Fitting a helical minibinder to NrdR

The site on the bacterial transcriptional repressor NrdR poses a mixed chemical problem. Its helices display leucine, isoleucine and valine side chains, interspersed with arginines and bordered by charged loops. A binder must cover the greasy surface while accommodating polar groups that are costly to pull away from water. All structures and binding outcomes in this document are computational predictions, not measurements.

The target sequence is: MATPLIVKSSGERQDFNRDKLMRGIRVSCGKRPIASADIDRLVDRVEAHLQSLGQDEVSSRVVGDMVVEELKRLDPIAYVRYAIVYLGLDDLESVRAEIDVLLSEQSQRAALRASPPESIEPLEET

The starting binder, 65 residues long, is: NLTPGDINLFKIVEMLLKEPDPKKGKKKFDAFLKKTAPETDEDDLIFYNELLKIYLRVQARKAAQ

Computed backbone of the complex, before any changes:
């Protein structure tokens, strides 16, 4: 199935490049405890979702939004890194706000690890 | 767990938010990167440089109003 053209914020159009997306996510996930299989599944889901839209073009923001929803669940630091580079955030207050959420969630997650854990997993489609 | 690169990312955000003058902000950023170079890898630099780009873009937008 065909994937749409990706429209960058500059107006430039590029073919969807799975390897480029994979590299950006891997860079964002560097030094983070994220299994390679989880990154592969994330990219597969993004690609499949893009194919299902049936559109000739989608903005790079749409691709970035799909990625960040998954990354938030996998690793909030990887999410912040990805958002900085790939979402074109308009200001540092937005970046700081994401960092503040991240720090609050890491505190809460550390507290939850003191009780029987549930698996940390990507957001389910259901 | 946060790495030194993660902590420095957060420090750069806080540093730039406090600096309204883009020339001073760039100087502070460059000095910070020089000071932290031993603990910074090439992947960290991608994210630090994007933070500076965002900062400079915002300051340029304010100067143009």
């Amino acid at each position: 199935m065909a994937t749409p053209l990706i429209v960058k914020s500059s107006g430039e159009r590029q073919d969807f490049n799975r390897d480029k997306l994979m590299r950006g996510i891997r860079v964002s996930c560097g030094k983070r405890p994220i299994a390679s299989a989880d990154i592969d599944r994330l990219v597969d889901r993004v690609e499949a979702h893009l194919q299902s839209l049936g559109q000739d073009e989608v903005s790079s923001r749409v691709v970035g939004d799909m990625v960040v929803e998954e990354l938030k669940r996998l690793d909030p630091i990887a999410y912040v890194r990805y958002a900085i580079v790939y979402l074109g955030l308009d200001d540092l207050e937005s970046v700081r706000a994401e960092i503040d959420v991240l720090l609050s969630e890491q505190s809460q997650r550390a507290a939850l690890r003191a009780s029987p854990p549930e698996s940390i997993e990507p957001l389910e489609e259901t | 767990n946060l790495t030194p690169g993660d902590i420095n990312l957060f420090k750069i955000v806080e540093m730039l938010l406090k600096e309204p003058d883009p020339k001073k902000g760039k100087k502070k950023f460059d000095a910070f990167l020089k000071k932290t170079a031993p603990e910074t890898d090439e992947d960290d630099l991608i994210f630090y440089n994007e933070l500076l780009k965002i900062y400079l873009r915002v300051q340029a937008r304010k100067a143009a109003q």

The binder meets the target mainly through its first and third helices. On the first, Phe10 lies against target Ile99, Leu102 and Leu103, while Asp6 forms salt bridges with target Arg32 and Arg81. On the third, Phe47 rests on target Val27, Ser28, Arg81 and Val85. Each design is built from and compared with the reference, the best binder so far, which is initially this starting sequence.

Our model estimates that the first swap, E14D, leaves binding about the same. Aspartate is a carbon shorter than the binder's Glu14 but still forms the salt bridge with target Arg96. Binder Phe10 loses touch with target Leu102 at no evident cost. A tie does not displace the reference, so Glu14 stays.

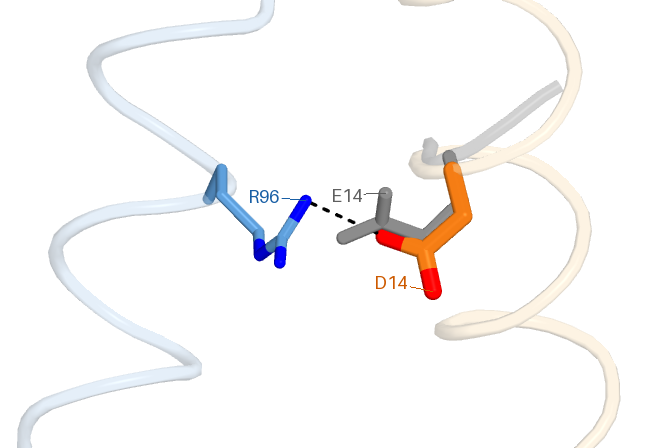
E14D beside target Arg96, with the old side chain gray, the new one orange and target residues blue. The close-ups each come from a single predicted structure, whose polar contacts are dashed; the text goes by what most predictions agree on, which may be fewer bonds.

The F10V + E50D + R57Q variant is predicted to be a far worse binder than the reference. It has no reliable pose, so only the original contacts can guide us. Binder Phe10 covers a hydrophobic patch, Glu50 lies along target Ile84 and Val85, and Arg57 hydrogen bonds to the backbone of target Leu89. All three replacements are shorter and may fail to reach, though their effects cannot be separated.

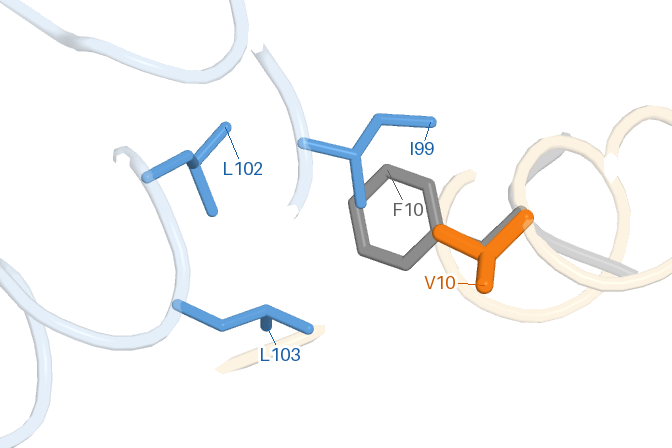
F10V with target Ile99, Leu102 and Leu103, the variant overlaid on the reference pose.

Against the reference, L9D likely loses on binding. The binder's Leu9 sits against target Ile84, whereas aspartate forms a salt bridge with target Arg81. Meanwhile, binder Asp6 loses its own bridge to that arginine, and binder Val13 and Leu16 lose contacts. The new ion pair seems to replace an existing one, while sacrificing nonpolar packing.

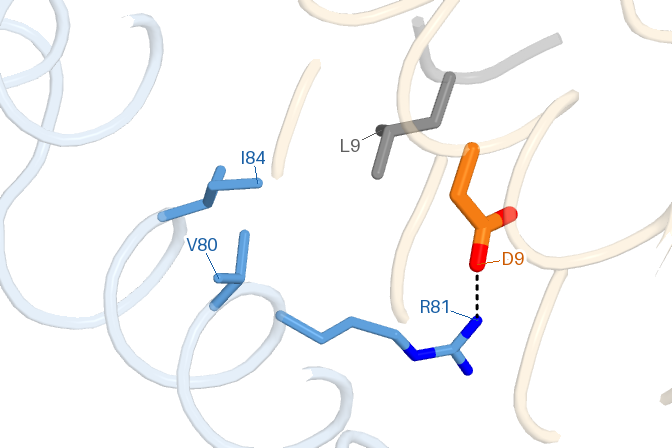
L9D near target Val80, Arg81 and Ile84.

The D43E + F47W + E50D variant should bind far less tightly than the reference. Binder Asp43 only grazes target Val27, and the longer glutamate reaches target Lys31. Trp47 keeps the phenylalanine's partners and adds a hydrogen bond to the backbone of target Val27, but Asp50 no longer holds target Ile84 or Val85. Binder Val13, Leu16 and Ile54 also shed contacts. The larger ring may disturb the fit, or the shorter acid may be responsible; added contacts alone do not make a better design.

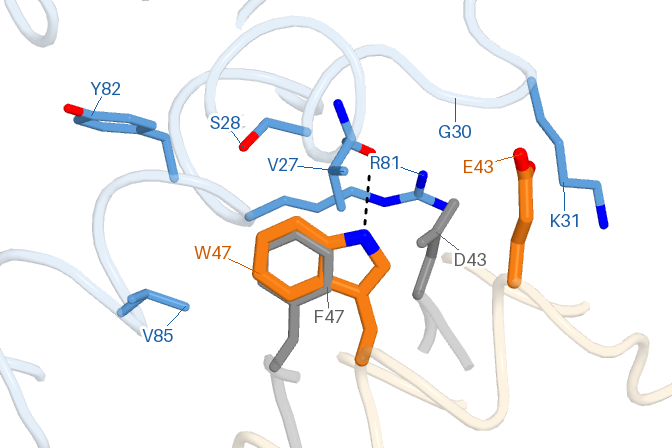
F47W and D43E among target Val27, Ser28, Lys31, Arg81 and Val85.

Our model estimates that D6T + F10N + L17K sharply diminishes binding. No dependable pose emerges. The swaps remove the binder's charge at position 6, put an amide where Phe10 meets hydrophobic side chains, and place a positive charge where Leu17 lies against target Leu92, Glu93 and Arg96. Any of these could weaken the first helix's hold.

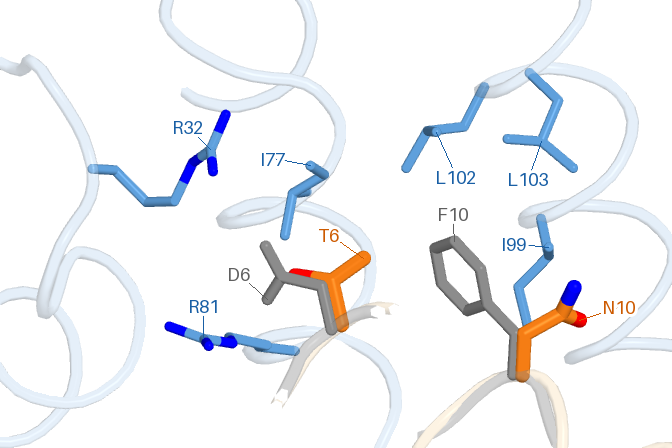
F10N and D6T overlaid on the reference pose, with target Arg32, Ile77, Arg81, Ile99, Leu102 and Leu103.

With I7K + F47H + E50K, the prediction is a worse binder than the reference. Binder position 7 has no lasting target contact with either side chain. The smaller, more polar His47 keeps target Arg81 and Val85 but gives up Val27 and Ser28, and Lys50 retains only target Val85. Salt bridges from binder Asp6 to target Arg32 and from binder Asp44 to target Arg81 also disappear. Thinner packing and weaker charge pairing plausibly both contribute.

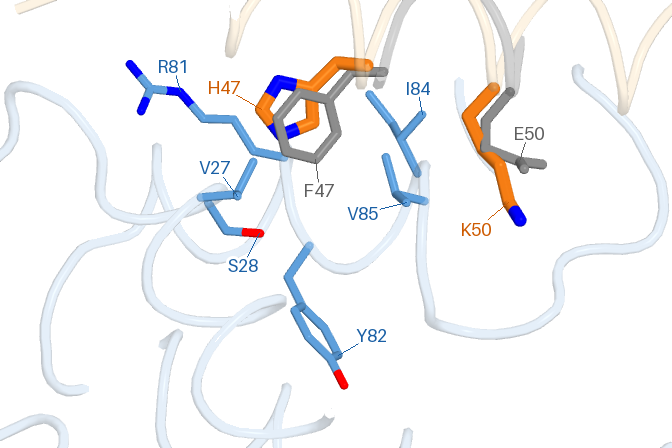
F47H and E50K with target Val27, Ser28, Arg81, Ile84 and Val85.

F10I + E14R + I46S likely loses to the reference on binding. Binder Ile10 is still hydrophobic but reaches only Leu103 of the target patch. Arg14 abandons the salt bridge with target Arg96 and merely brushes target Asp100, while Ser46 loses the isoleucine's faint contact with target Val27 and Val85. The first two changes remove the more substantial interactions, although neither is tested alone.

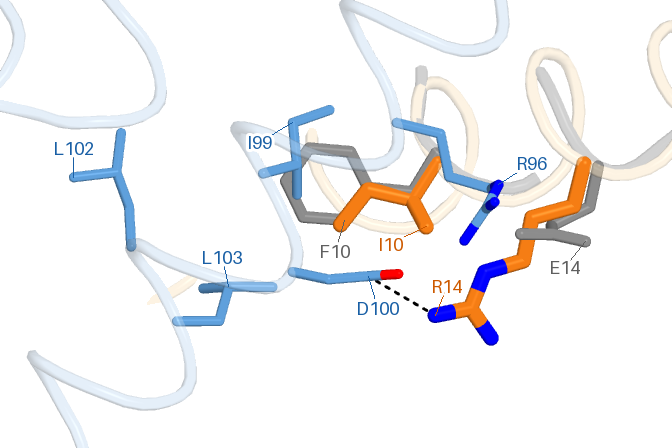
F10I and E14R facing target Arg96, Ile99, Asp100, Leu102 and Leu103.

The L9Q variant should bind less tightly than the reference. Glutamine only skims target Val80, Arg81 and Ile84, where the binder's leucine sits firmly on Ile84. A neutral polar residue now joins aspartate in falling short here, which suggests that the loss of hydrophobic contact is the shared cause.

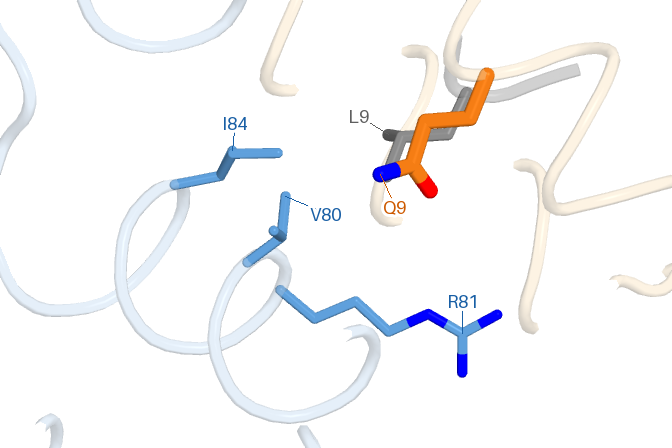
L9Q beside target Val80, Arg81 and Ile84.

Our model estimates that D43N boosts binding. The binder's Asp43 hardly engages the target, but asparagine hydrogen bonds to both the backbone of target Val27 and target Arg81. An amide is about the size of a carboxylate, yet it can donate as well as accept hydrogen bonds and is easier to remove from water, which probably suits this spot. Binder Leu51 also gains target Leu92, while Phe10 slips off target Leu102. This design becomes the reference.

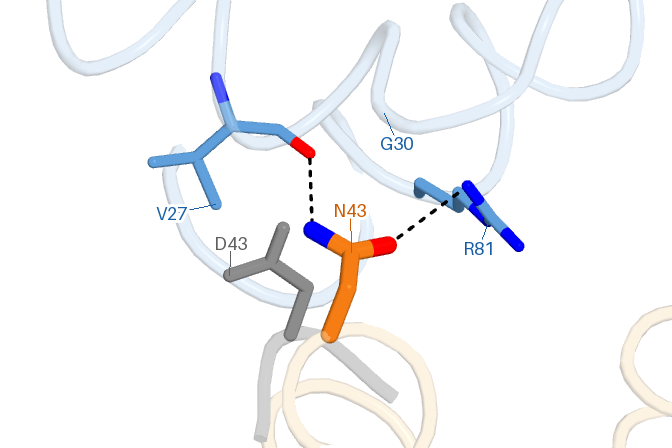
D43N with target Val27, Gly30 and Arg81.

The L17F variant is predicted to be a worse binder than this new reference. Phenylalanine retains target Glu93 and Arg96 but loses Leu92, as do binder Leu16 and Leu51. The rigid ring apparently disrupts a cluster into which leucine fits, so a larger hydrophobic residue need not pack better.

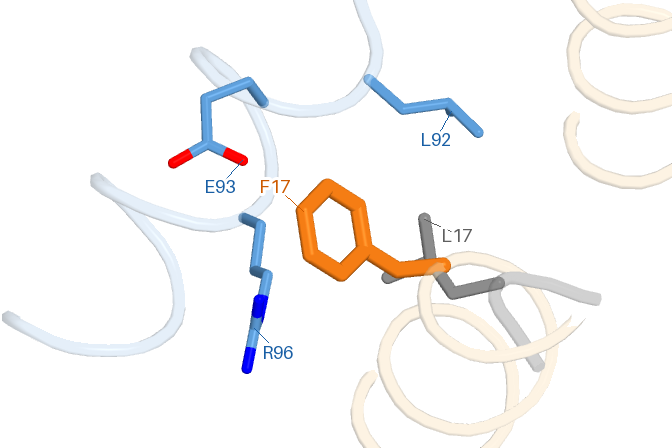
L17F against target Leu92, Glu93 and Arg96.

Against the reference, N8Y + K28E + P38D likely wins on binding. These binder positions lie in the first helix, the second helix and a loop, and none makes sustained contact with the target before or after. Contacts therefore do not explain the gain. The added negative charge or an effect on the binder's fold might matter, but no single swap can be credited. All three join D43N in the reference.

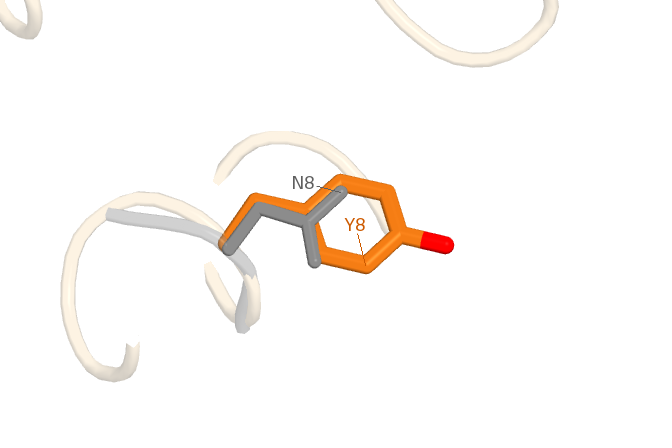
N8Y, with no target residue near enough to be drawn.

The F10L + E14D + R61P variant should bind far less tightly than the reference. Binder Leu10 holds target Ile99 but loses Leu103, and Asp14 now scarcely meets target Arg96. Pro61 gives up a glancing contact with target Asp90 and may distort the third helix, since proline lacks a backbone hydrogen bond donor. Binder Leu16 and Leu51 also come away from target Leu92. E14D alone was tolerated earlier, which points toward the other swaps or the combination.

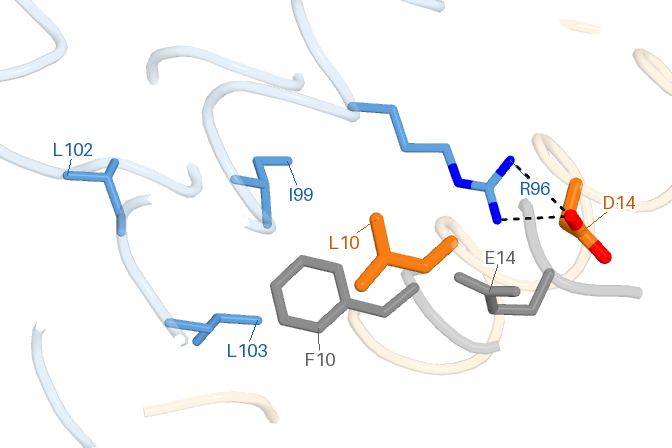
F10L and E14D with target Arg96, Ile99, Leu102 and Leu103.

Our model estimates that V58E makes little difference to binding. Like the binder's valine, glutamate lies against target Asp91, and it adds a hydrogen bond to the backbone of target Leu92. The cost of bringing two acids together may offset that bond. The reference keeps Val58.

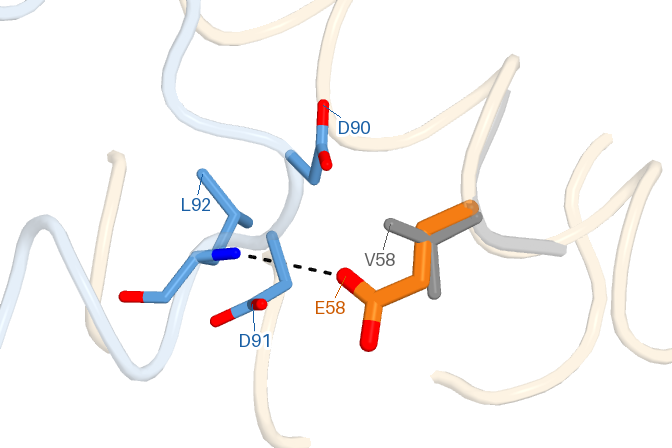
V58E near target Asp90, Asp91 and Leu92.

D6K is predicted to give a far worse binder than the reference. The binder's Asp6 pairs with target Arg32 and rests on Ile77, whereas lysine just grazes target Lys31. The whole pose shifts, with binder Asn1, Leu2 and Phe10 losing contacts as Ile7 moves onto target Ile77 and Arg81. Repulsion from this positively charged region is a likely cause.

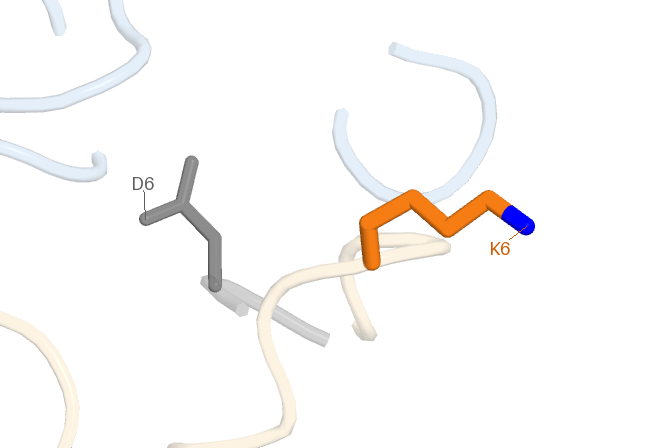
D6K with the old binder overlaid on the new pose, and no target residue close enough to be drawn.

Against the reference, D6G + L17V + F47Y likely loses on binding by a wide margin. The model cannot settle on a trustworthy pose. Glycine removes the binder's acid facing target Arg32, valine shortens the side chain beside target Leu92, and tyrosine adds a hydroxyl to the ring near target Val27 and Val85. Each is a plausible liability, but their shares are unknown.

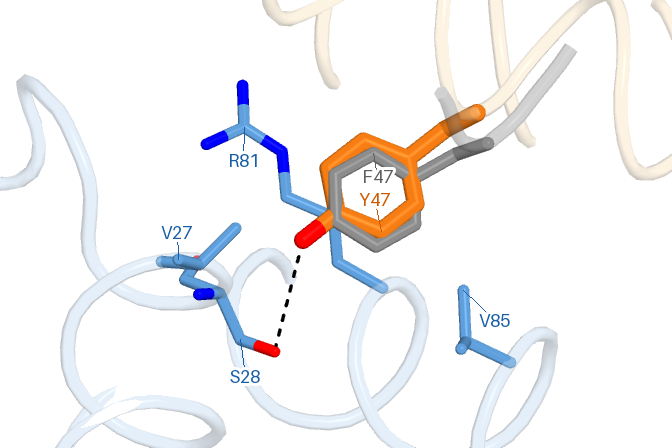
F47Y with target Val27, Ser28, Arg81 and Val85.

The D6S variant should bind less tightly than the reference. Binder Ser6 still touches target Ile77 but cannot form the salt bridge with Arg32. Together with the larger predicted loss for lysine, this suggests that removing the negative charge is costly and reversing it costlier still.

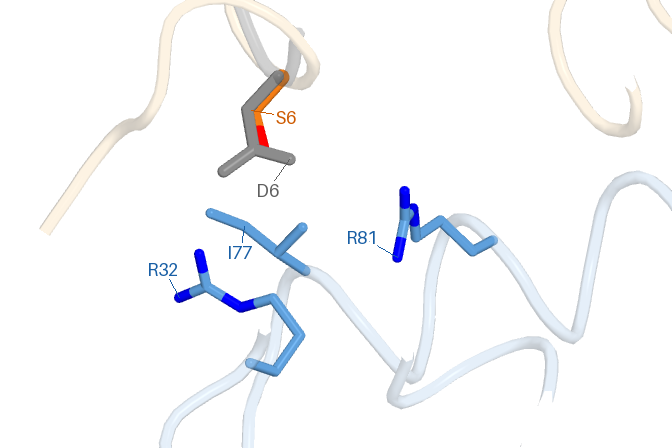
D6S beside target Arg32, Ile77 and Arg81.

The best design overall carries N8Y + K28E + P38D + D43N. It is predicted to bind far better than the starting binder, with a confidently modelled interface.

Its sequence is: NLTPGDIYLFKIVEMLLKEPDPKKGKKEFDAFLKKTADETDENDLIFYNELLKIYLRVQARKAAQ

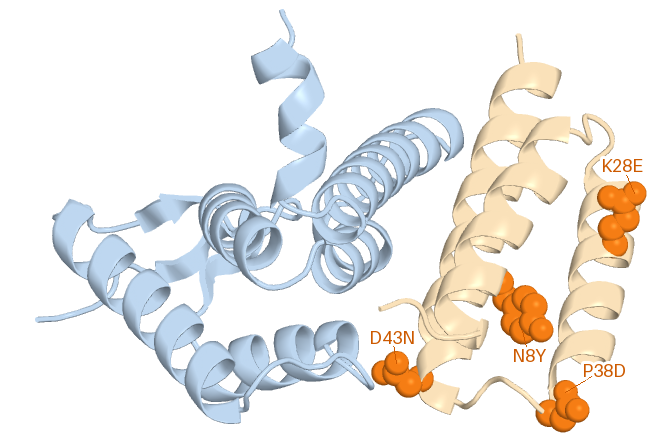
The final complex, with the target pale blue, the binder pale orange and the side chains that differ from the start as orange spheres.

For this target, the predictions favor a closely fitted hydrophobic center. Binder Leu9 covers target Ile84, and Leu17 joins Leu16, Leu51, Ile54 and Tyr55 around target Leu92. Polar residues at position 9 and an aromatic ring at 17 are disfavored. Binder Phe10, on target Ile99 and Leu103, and Phe47, between target Val27 and Val85, look worth keeping, as does Glu50 along target Ile84 and Val85. Every design replacing one of these three fares worse, though always with other swaps present.

Around that center, the predictions favor an acid at binder position 6 for target Arg32, and asparagine at 43 for the target's Val27 backbone and Arg81. Binder Asp41 and Asp44 pair with target Lys31, and either acid at 14 can pair with target Arg96, at least as a lone swap. Binder position 58 tolerates valine or glutamate, while Tyr8, Glu28 and Asp38 help as a group for reasons the contacts do not reveal. Above all, the predictions argue against a positive charge at position 6 and against trading hydrophobic packing for a new polar contact.